Scientist: The site on this target, a nucleotide-binding protein from Bacillota, mixes exposed leucines with charged side chains and a proline-containing loop. How does a two-helix minibinder cover the greasy parts while satisfying the polar ones?

The target sequence is: MARRGSWSRDSKDYEDWIDAAYQDRLAAELLFTDPRLYDSCAFHCQQCAEKALKAYLIFKTHRLVDGHNLTWLCKQAVKHDQKFVEWLDESANLNHYYIETRYPGDFPLEFNQKQMESVLKMAQDMNDFIYQEIKQSTQKQNKGETASVM

The starting binder is: MSDYERVYRAVKGTFKRTERRYRAVSASGSSPELERYYEEKAEYLLEVLERLQEKIEEEERREQ

Computed backbone of the complex, before any changes:
Amino acid sequence: MARRGSWSRDSKDYEDWIDAAYQDRLAAELLFTDPRLYDSCAFHCQQCAEKALKAYLIFKTHRLVDGHNLTWLCKQAVKHDQKFVEWLDESANLNHYYIETRYPGDFPLEFNQKQMESVLKMAQDMNDFIYQEIKQSTQKQNKGETASVM
Amino acid sequence: MSDYERVYRAVKGTFKRTERRYRAVSASGSSPELERYYEEKAEYLLEVLERLQEKIEEEERREQ
């Protein structure tokens, strides 16, 4: 969850969610350069994946999607395109880094560089896959619409 | 919006979340180690935000 103004969290425009996911990706990539901030990097990786999955689901259903459970969100996406089955493991892995399920009194997770690289790659790969699925779908609709005689 | 502005917004949110956790742990008084952890994290994130702000301002000057 990103507290970036209530309107982006309530937007039914899937492009707003694509943009929000990209913001988290860029933040994760910057924070990766500083090992002292790896847990924050991991949080933004989770947020990137969450917002990307929500962008896809809003794109397909035109309805807001609540929740922060990546496995659940990915399972919803599978209902629309079974290629998402291949991302259930990554979703479950990234699910661990949603900081809001951890009490303030719990110590944050620690990462070494190799672990953090793996987490960042999962988020980047999911972001790329989801963006390409949305882009391909809009391109097919645009070509179909352009080819149609009105 | 530039990529520096995008990163700034996302990191600012994490900074504010870190401050809230610092205050919660500090108020409980039960874990000086965790209180120190969140205090240091907030300081590191503030350094990141300051560098990002400098980059944003530099971009604005070049676009004038």

Colleague: We can compare variants with the working design, the best so far. Every structure and effect here is predicted, and none comes from measurement.

Scientist: Binder K41 forms a salt bridge with target D39 and a hydrogen bond with S40. Does K41F make this a weaker binder in the predictions?

Colleague: Yes, much weaker, with no reliable placement on the target. Phenylalanine can supply neither interaction, which probably leaves D39 short of a partner.

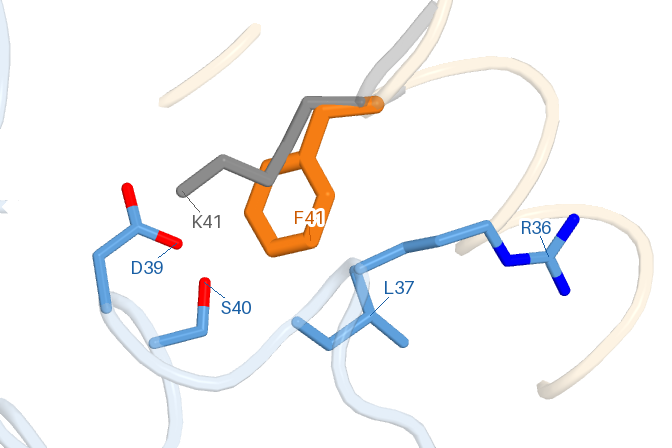
K41F overlaid on the earlier pose near target R36, L37, D39 and S40, with the old side chain gray, the new one orange and target residues blue. In every panel, a dashed line is a polar contact in that particular model; a bond that most other predictions lack is treated as absent in the text.

Scientist: Binder A10 grazes target Q23, D24, A27 and H44. Would A10W be a predicted step backward?

Colleague: Yes, a large one, and no dependable pose emerges. There is probably too little room for tryptophan.

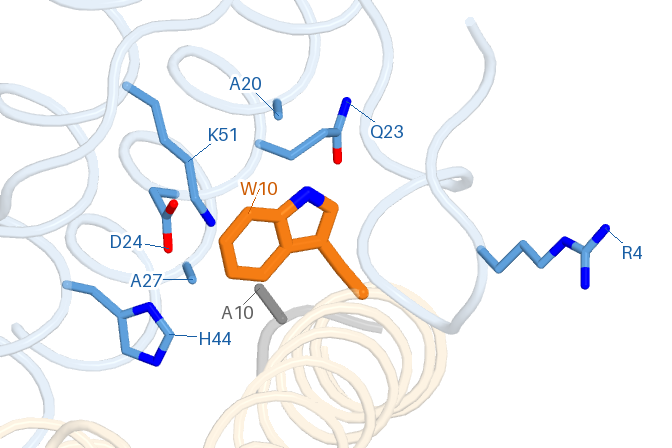
A10W near target Q23, D24, A27 and H44.

Scientist: Binder Y44 rests against target R36 and L37. In the models, does Y44G help or hurt?

Colleague: It hurts. Glycine hardly reaches either residue, and contact with target L30 passes from binder V7 to V48. Lost packing and glycine's poor helix propensity may both contribute.

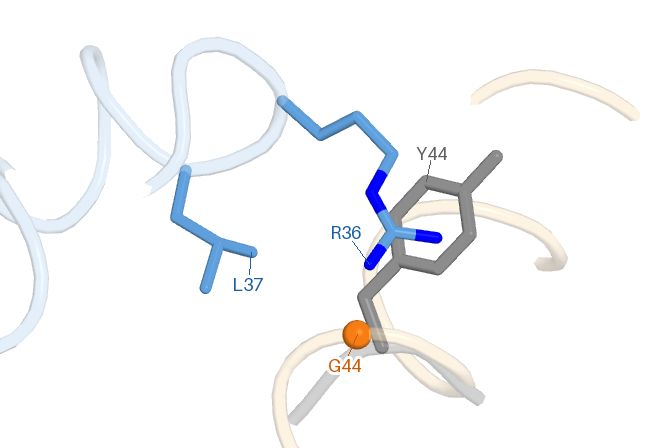
Y44G beside target R36 and L37.

Scientist: Binder D3 lies against target L26. Should I expect D3L to leave binding intact, or change it?

Colleague: Expect a change for the worse. Leucine still meets L26, and binder T14 gains packing against target H44, so the contacts don't explain the decline.

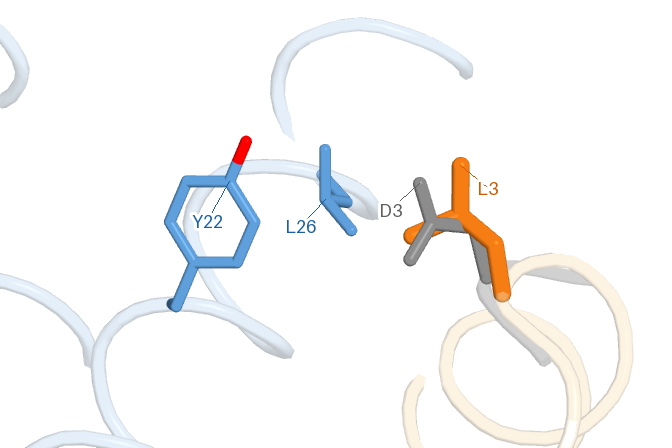
D3L beside target Y22 and L26.

Scientist: Now M1F, D3L, V25P and V48A together. On the target, the original residues respectively brush Q23, contact L26, contact P104, and skim L30 and L37. Is the variant predicted to be weaker?

Colleague: Yes. F1 and P25 make no lasting contact, L3 keeps L26, and A48 only skims L37. Binder K41 gains a hydrogen bond to the target's R36 backbone, but binder R21, A24 and L34 each lose a contact with the target's 102–105 loop. Proline may distort the first helix, though no one change can be blamed.

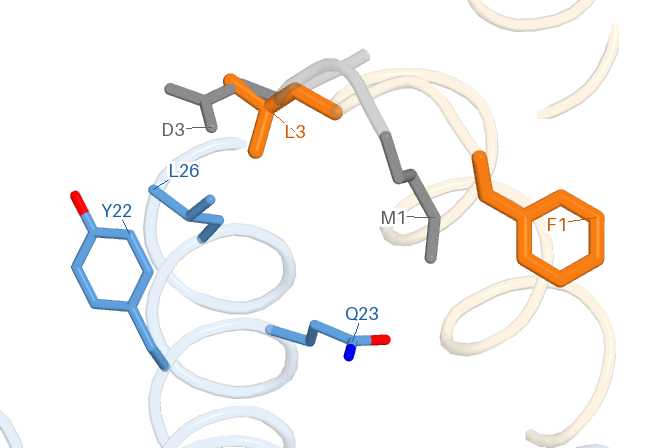
D3L and M1F near target Y22, Q23 and L26.

Scientist: Binder R21 hydrogen-bonds to the backbone of target I99 and R102, and packs against I99 and P104. Would R21M be a step backward in the models?

Colleague: Yes, predicted binding worsens. Methionine keeps only the P104 contact, presumably because it cannot donate hydrogen bonds to backbone carbonyls as arginine does.

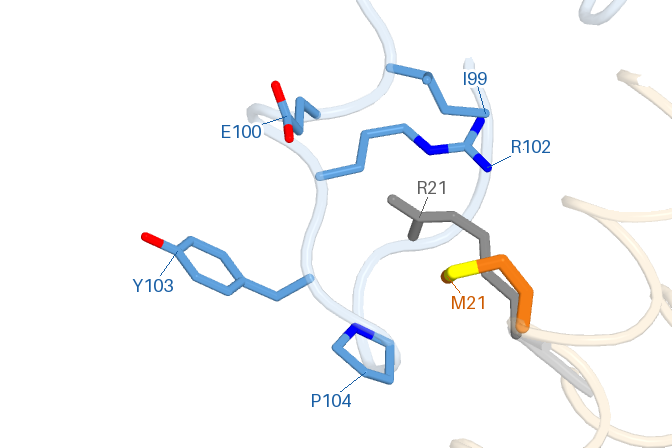
R21M near target I99, R102 and P104.

Scientist: Binder R6 lies across target Y22, Q23 and L26. Is R6Q predicted to help or hurt?

Colleague: It hurts badly. Glutamine keeps Q23 and L26 but loses Y22, although binder T14 gains packing on target H44. Arginine's reach and charge may both matter.

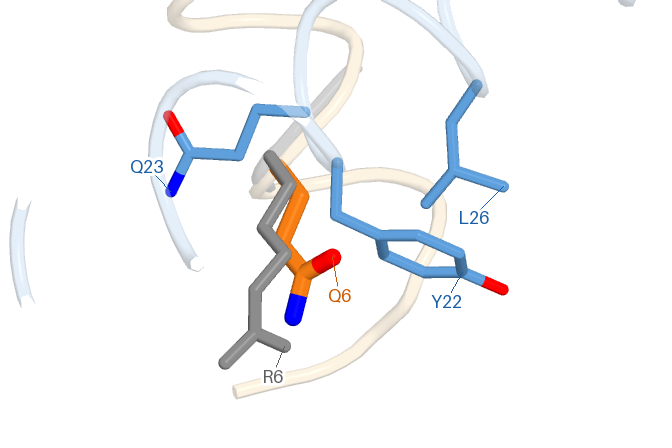
R6Q beside target Y22, Q23 and L26.

Scientist: Binder V11 only just reaches target A27 and H44. Should I expect V11R to leave binding intact?

Colleague: No, expect it to be far worse, with no trustworthy pose. A long, charged side chain probably fits poorly beside the target's nonpolar A27, L30 and L31.

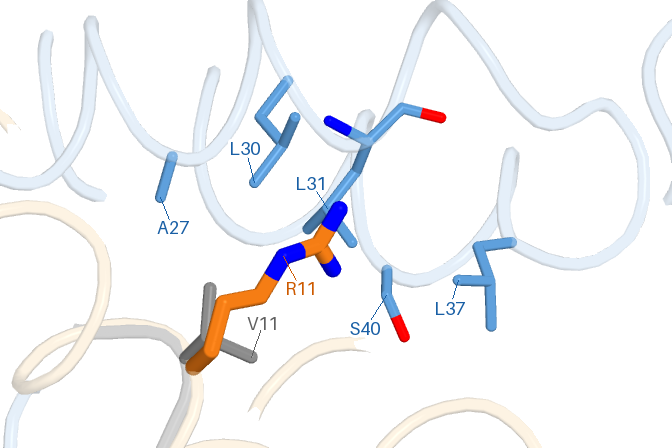
V11R overlaid on the earlier pose near target A27, L30 and L31.

Scientist: Back to binder Y44, against target R36 and L37. Does Y44L weaken predicted binding?

Colleague: No, it strengthens it, and this becomes the working design. Leucine keeps both contacts, and binder Y38 gains a hydrogen bond to the target's P104 backbone. Taken with the glycine result, this suggests the position needs nonpolar bulk but no ring.

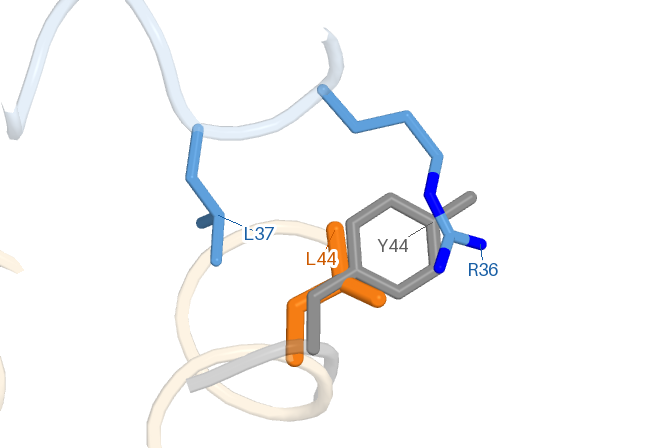
Y44L beside target R36 and L37.

Scientist: Binder T14 hydrogen-bonds to target H44. Would T14I be a predicted step backward?

Colleague: Yes, a big one, leaving the binder without a convincing pose. Isoleucine is larger and lacks the hydroxyl, so it probably crowds the histidine while denying it a partner.

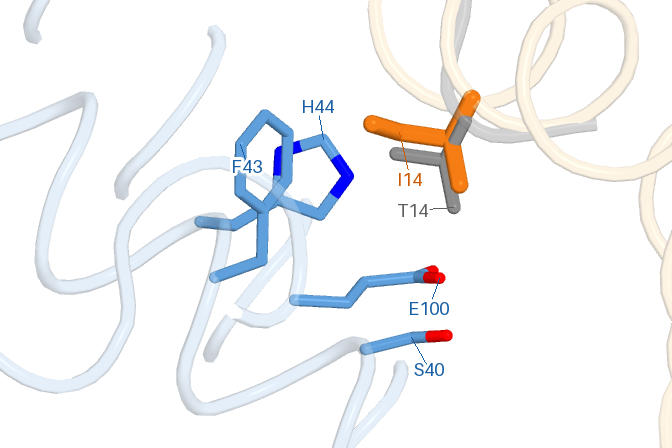
T14I overlaid on the earlier pose near target S40, F43 and H44.

Scientist: Next come V7Y, A10K, R17W and K41Q. Binder V7 contacts target L26, A27 and L30, and A10 contacts Q23. Binder R17 rests on target F43, close to the like charge of target R9, while K41 touches L37 and pairs with D39. Do the models say this helps or hurts?

Colleague: It hurts greatly, and the binder lands elsewhere. Y7 meets target V85 and E86, K10 touches D89 and pairs with E90, W17 rests on H96, and Q41 hydrogen-bonds to N69, T71 and H96. Together, the changes apparently spoil the original fit.

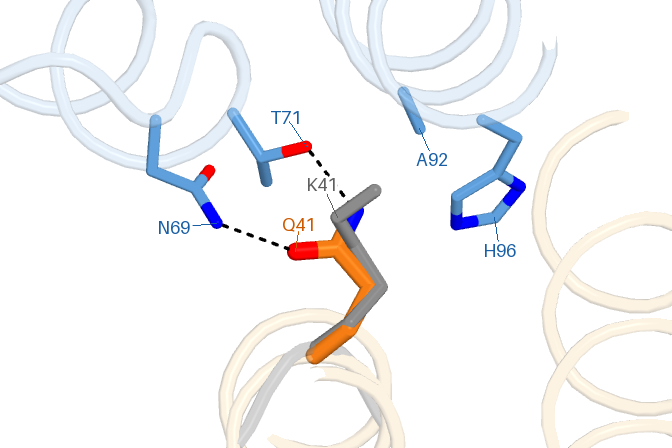
K41Q, with the old binder overlaid, near target N69, T71 and H96.

Scientist: Binder V11 still only grazes target A27 and H44. Should I expect V11I to alter binding?

Colleague: Predicted binding stays about the same, so valine remains. Isoleucine packs against target A27 and L31, which suits its chemistry but brings no clear gain.

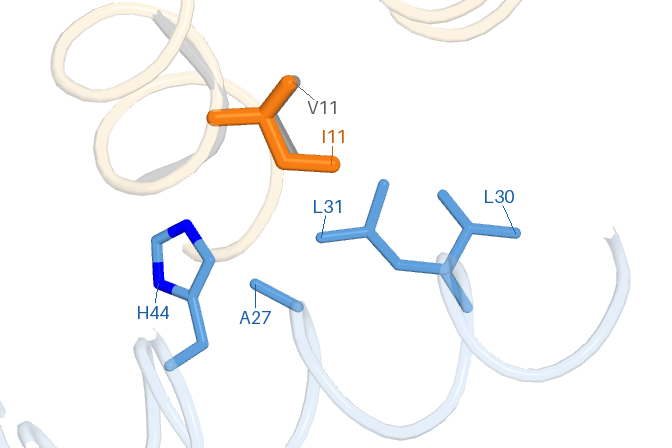
V11I near target A27, L30, L31 and H44.

Scientist: Consider V7A, R9K, V11I and G13P together. Binder V7 contacts target L26, A27 and L30, R9 brushes Q23, V11 grazes A27 and H44, and G13 has no regular partner. Is this predicted to bind more weakly?

Colleague: No, more strongly, and all four changes enter the working design. A7 keeps only L26, K9 still brushes Q23, I11 packs against A27 and L31, and P13 has no regular partner either. Binder V48 gains target L30, while binder D3 loses a hydrogen bond to target Y22. The nonpolar patch may be better fitted, but V11I alone was neutral and the other changes aren't isolated.

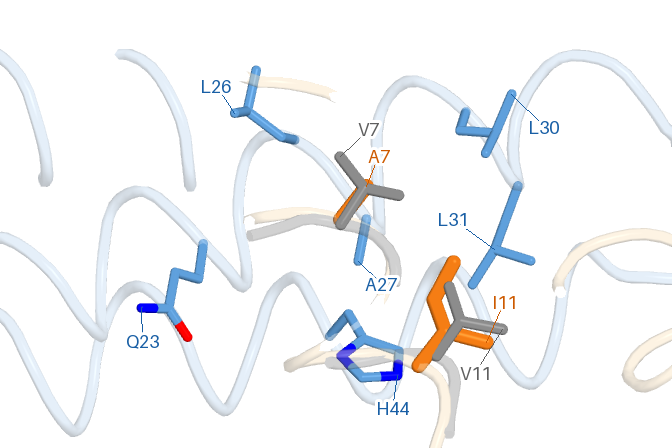
V7A and V11I near target L26, A27, L30 and L31.

Scientist: Binder L52 sits against target L30. Would L52V be a step backward in the models?

Colleague: More like standing still, and leucine stays. Valine scarcely reaches L30, but binder V48 may already cover it adequately.

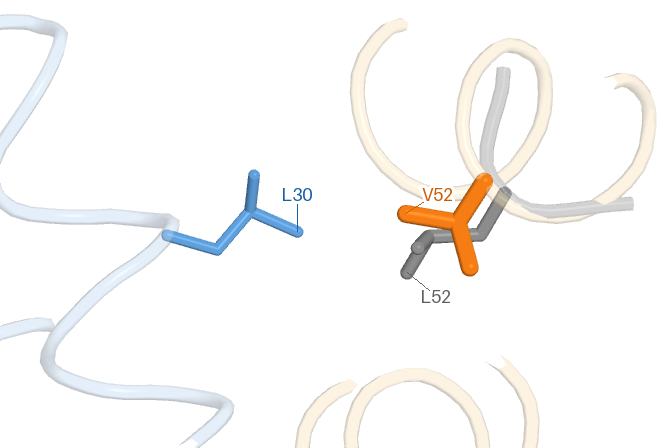
L52V beside target L30.

Scientist: What about A10K, R17T, Y38A and L45V? Binder A10 contacts target Q23 and D24, R17 contacts F43, Y38 packs on P104 and bonds to its backbone, and L45 contacts L37. Is the set predicted to help or hurt?

Colleague: It hurts severely, and no credible pose remains. Three contacting side chains shrink while one grows in a seemingly tight spot, so the cause can't be singled out.

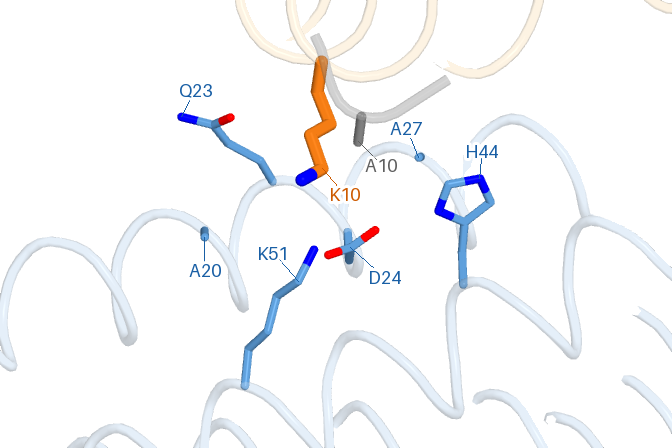
A10K near target Q23, D24, A27 and H44.

Scientist: Then D3Y, R21L, Y38I and K41F. Binder D3 touches target L26, R21 and Y38 pack on P104 and bond to the R102 and P104 backbones respectively, and K41 meets L37 and D39. Should I expect binding to stay intact?

Colleague: No, expect a steep decline, with the placement uncertain. The new side chains cannot make those hydrogen bonds or the D39 salt bridge. K41F alone was very damaging in the starting design and might suffice here.

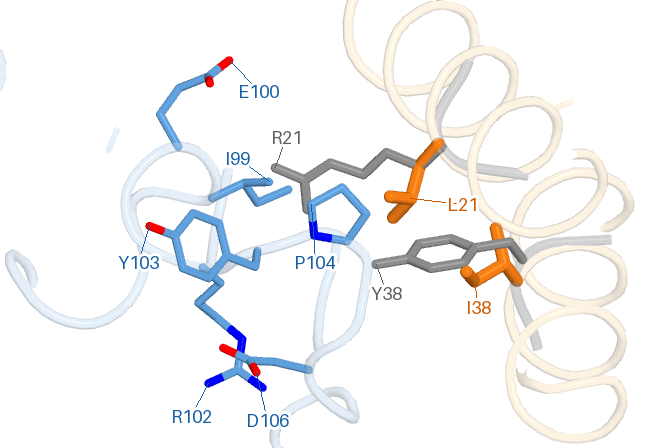
R21L and Y38I overlaid on the earlier pose near target R102, Y103 and P104.

Scientist: Binder R6 now forms a salt bridge with target D19, besides lying across Y22, Q23 and L26. Does R6F make a weaker binder in the predictions?

Colleague: Yes, weaker. Phenylalanine keeps all three packing contacts but loses the salt bridge. Since glutamine also fared poorly, positive charge probably matters here.

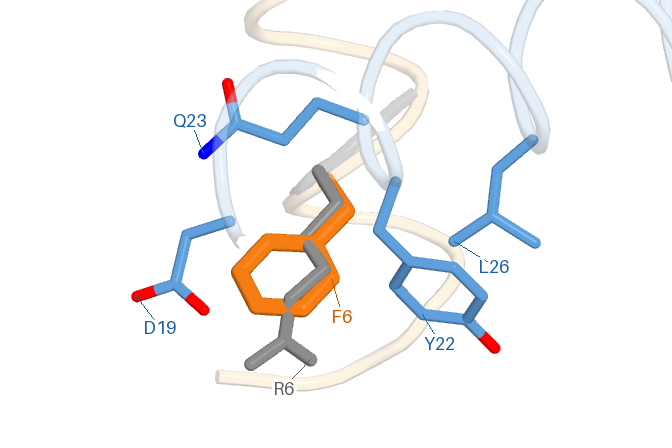
R6F beside target D19, Y22, Q23 and L26.

Scientist: Take R21K, L34F, L44M and V48L. Binder R21 holds the target's R102 backbone and P104, L34 contacts G105 and F107, L44 contacts R36 and L37, and V48 contacts L30. Would this be a predicted step backward?

Colleague: Yes, a long one, with no reliable pose. Each change preserves charge or nonpolar character, so shape may be the problem, though their effects can't be separated.

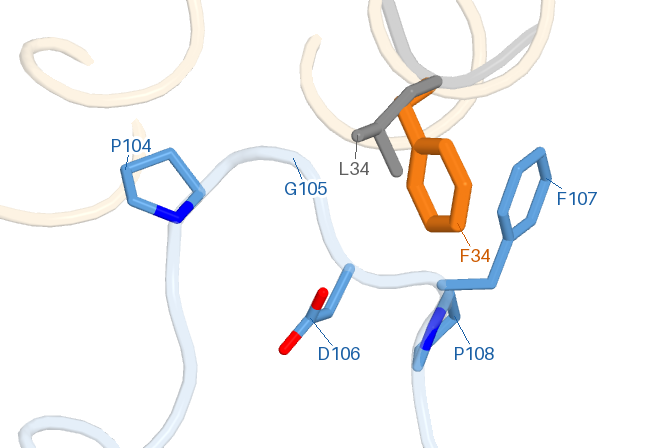
L34F overlaid on the earlier pose near target P104, G105 and F107.

Scientist: Which design comes out best overall?

Colleague: The one carrying V7A, R9K, V11I, G13P and Y44L. It is predicted to bind far better than the start, with a confidently modelled interface.

Its sequence is: MSDYERAYKAIKPTFKRTERRYRAVSASGSSPELERYYEEKAELLLEVLERLQEKIEEEERREQ

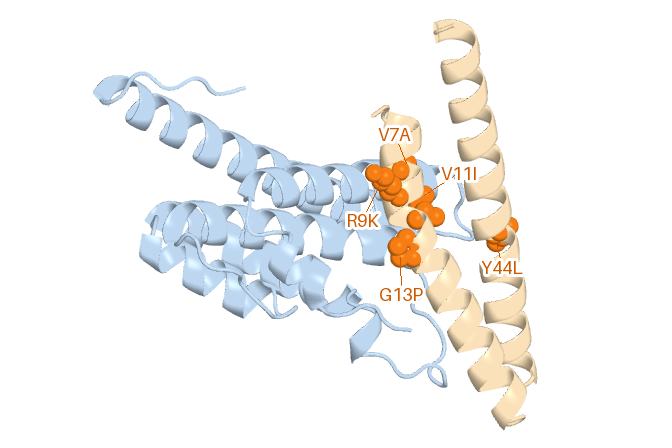
The whole final complex, with the target pale blue, the binder pale orange and side chains that differ from the start as orange spheres.

Scientist: So what does this target want from a binder?

Colleague: The predictions favor well-placed polar anchors: binder R6 for target D19 and Y22, T14 for H44, R21 for the R102 backbone, and K41 for D39. They favor small or aliphatic side chains between these, with binder A7, I11 and V48 covering target L26, A27, L30 and L31, and binder L44 and L45 on L37. Binder R17 also covers target F43, while L34, Y37 and Y38 meet the target's 104–108 loop, though none of these four is tested alone.

The predictions argue against bulk at binder position 10, arginine at 11, glycine at 44 and leucine at 3. They also consistently disfavor trading a polar anchor for a greasy side chain, even when its packing survives.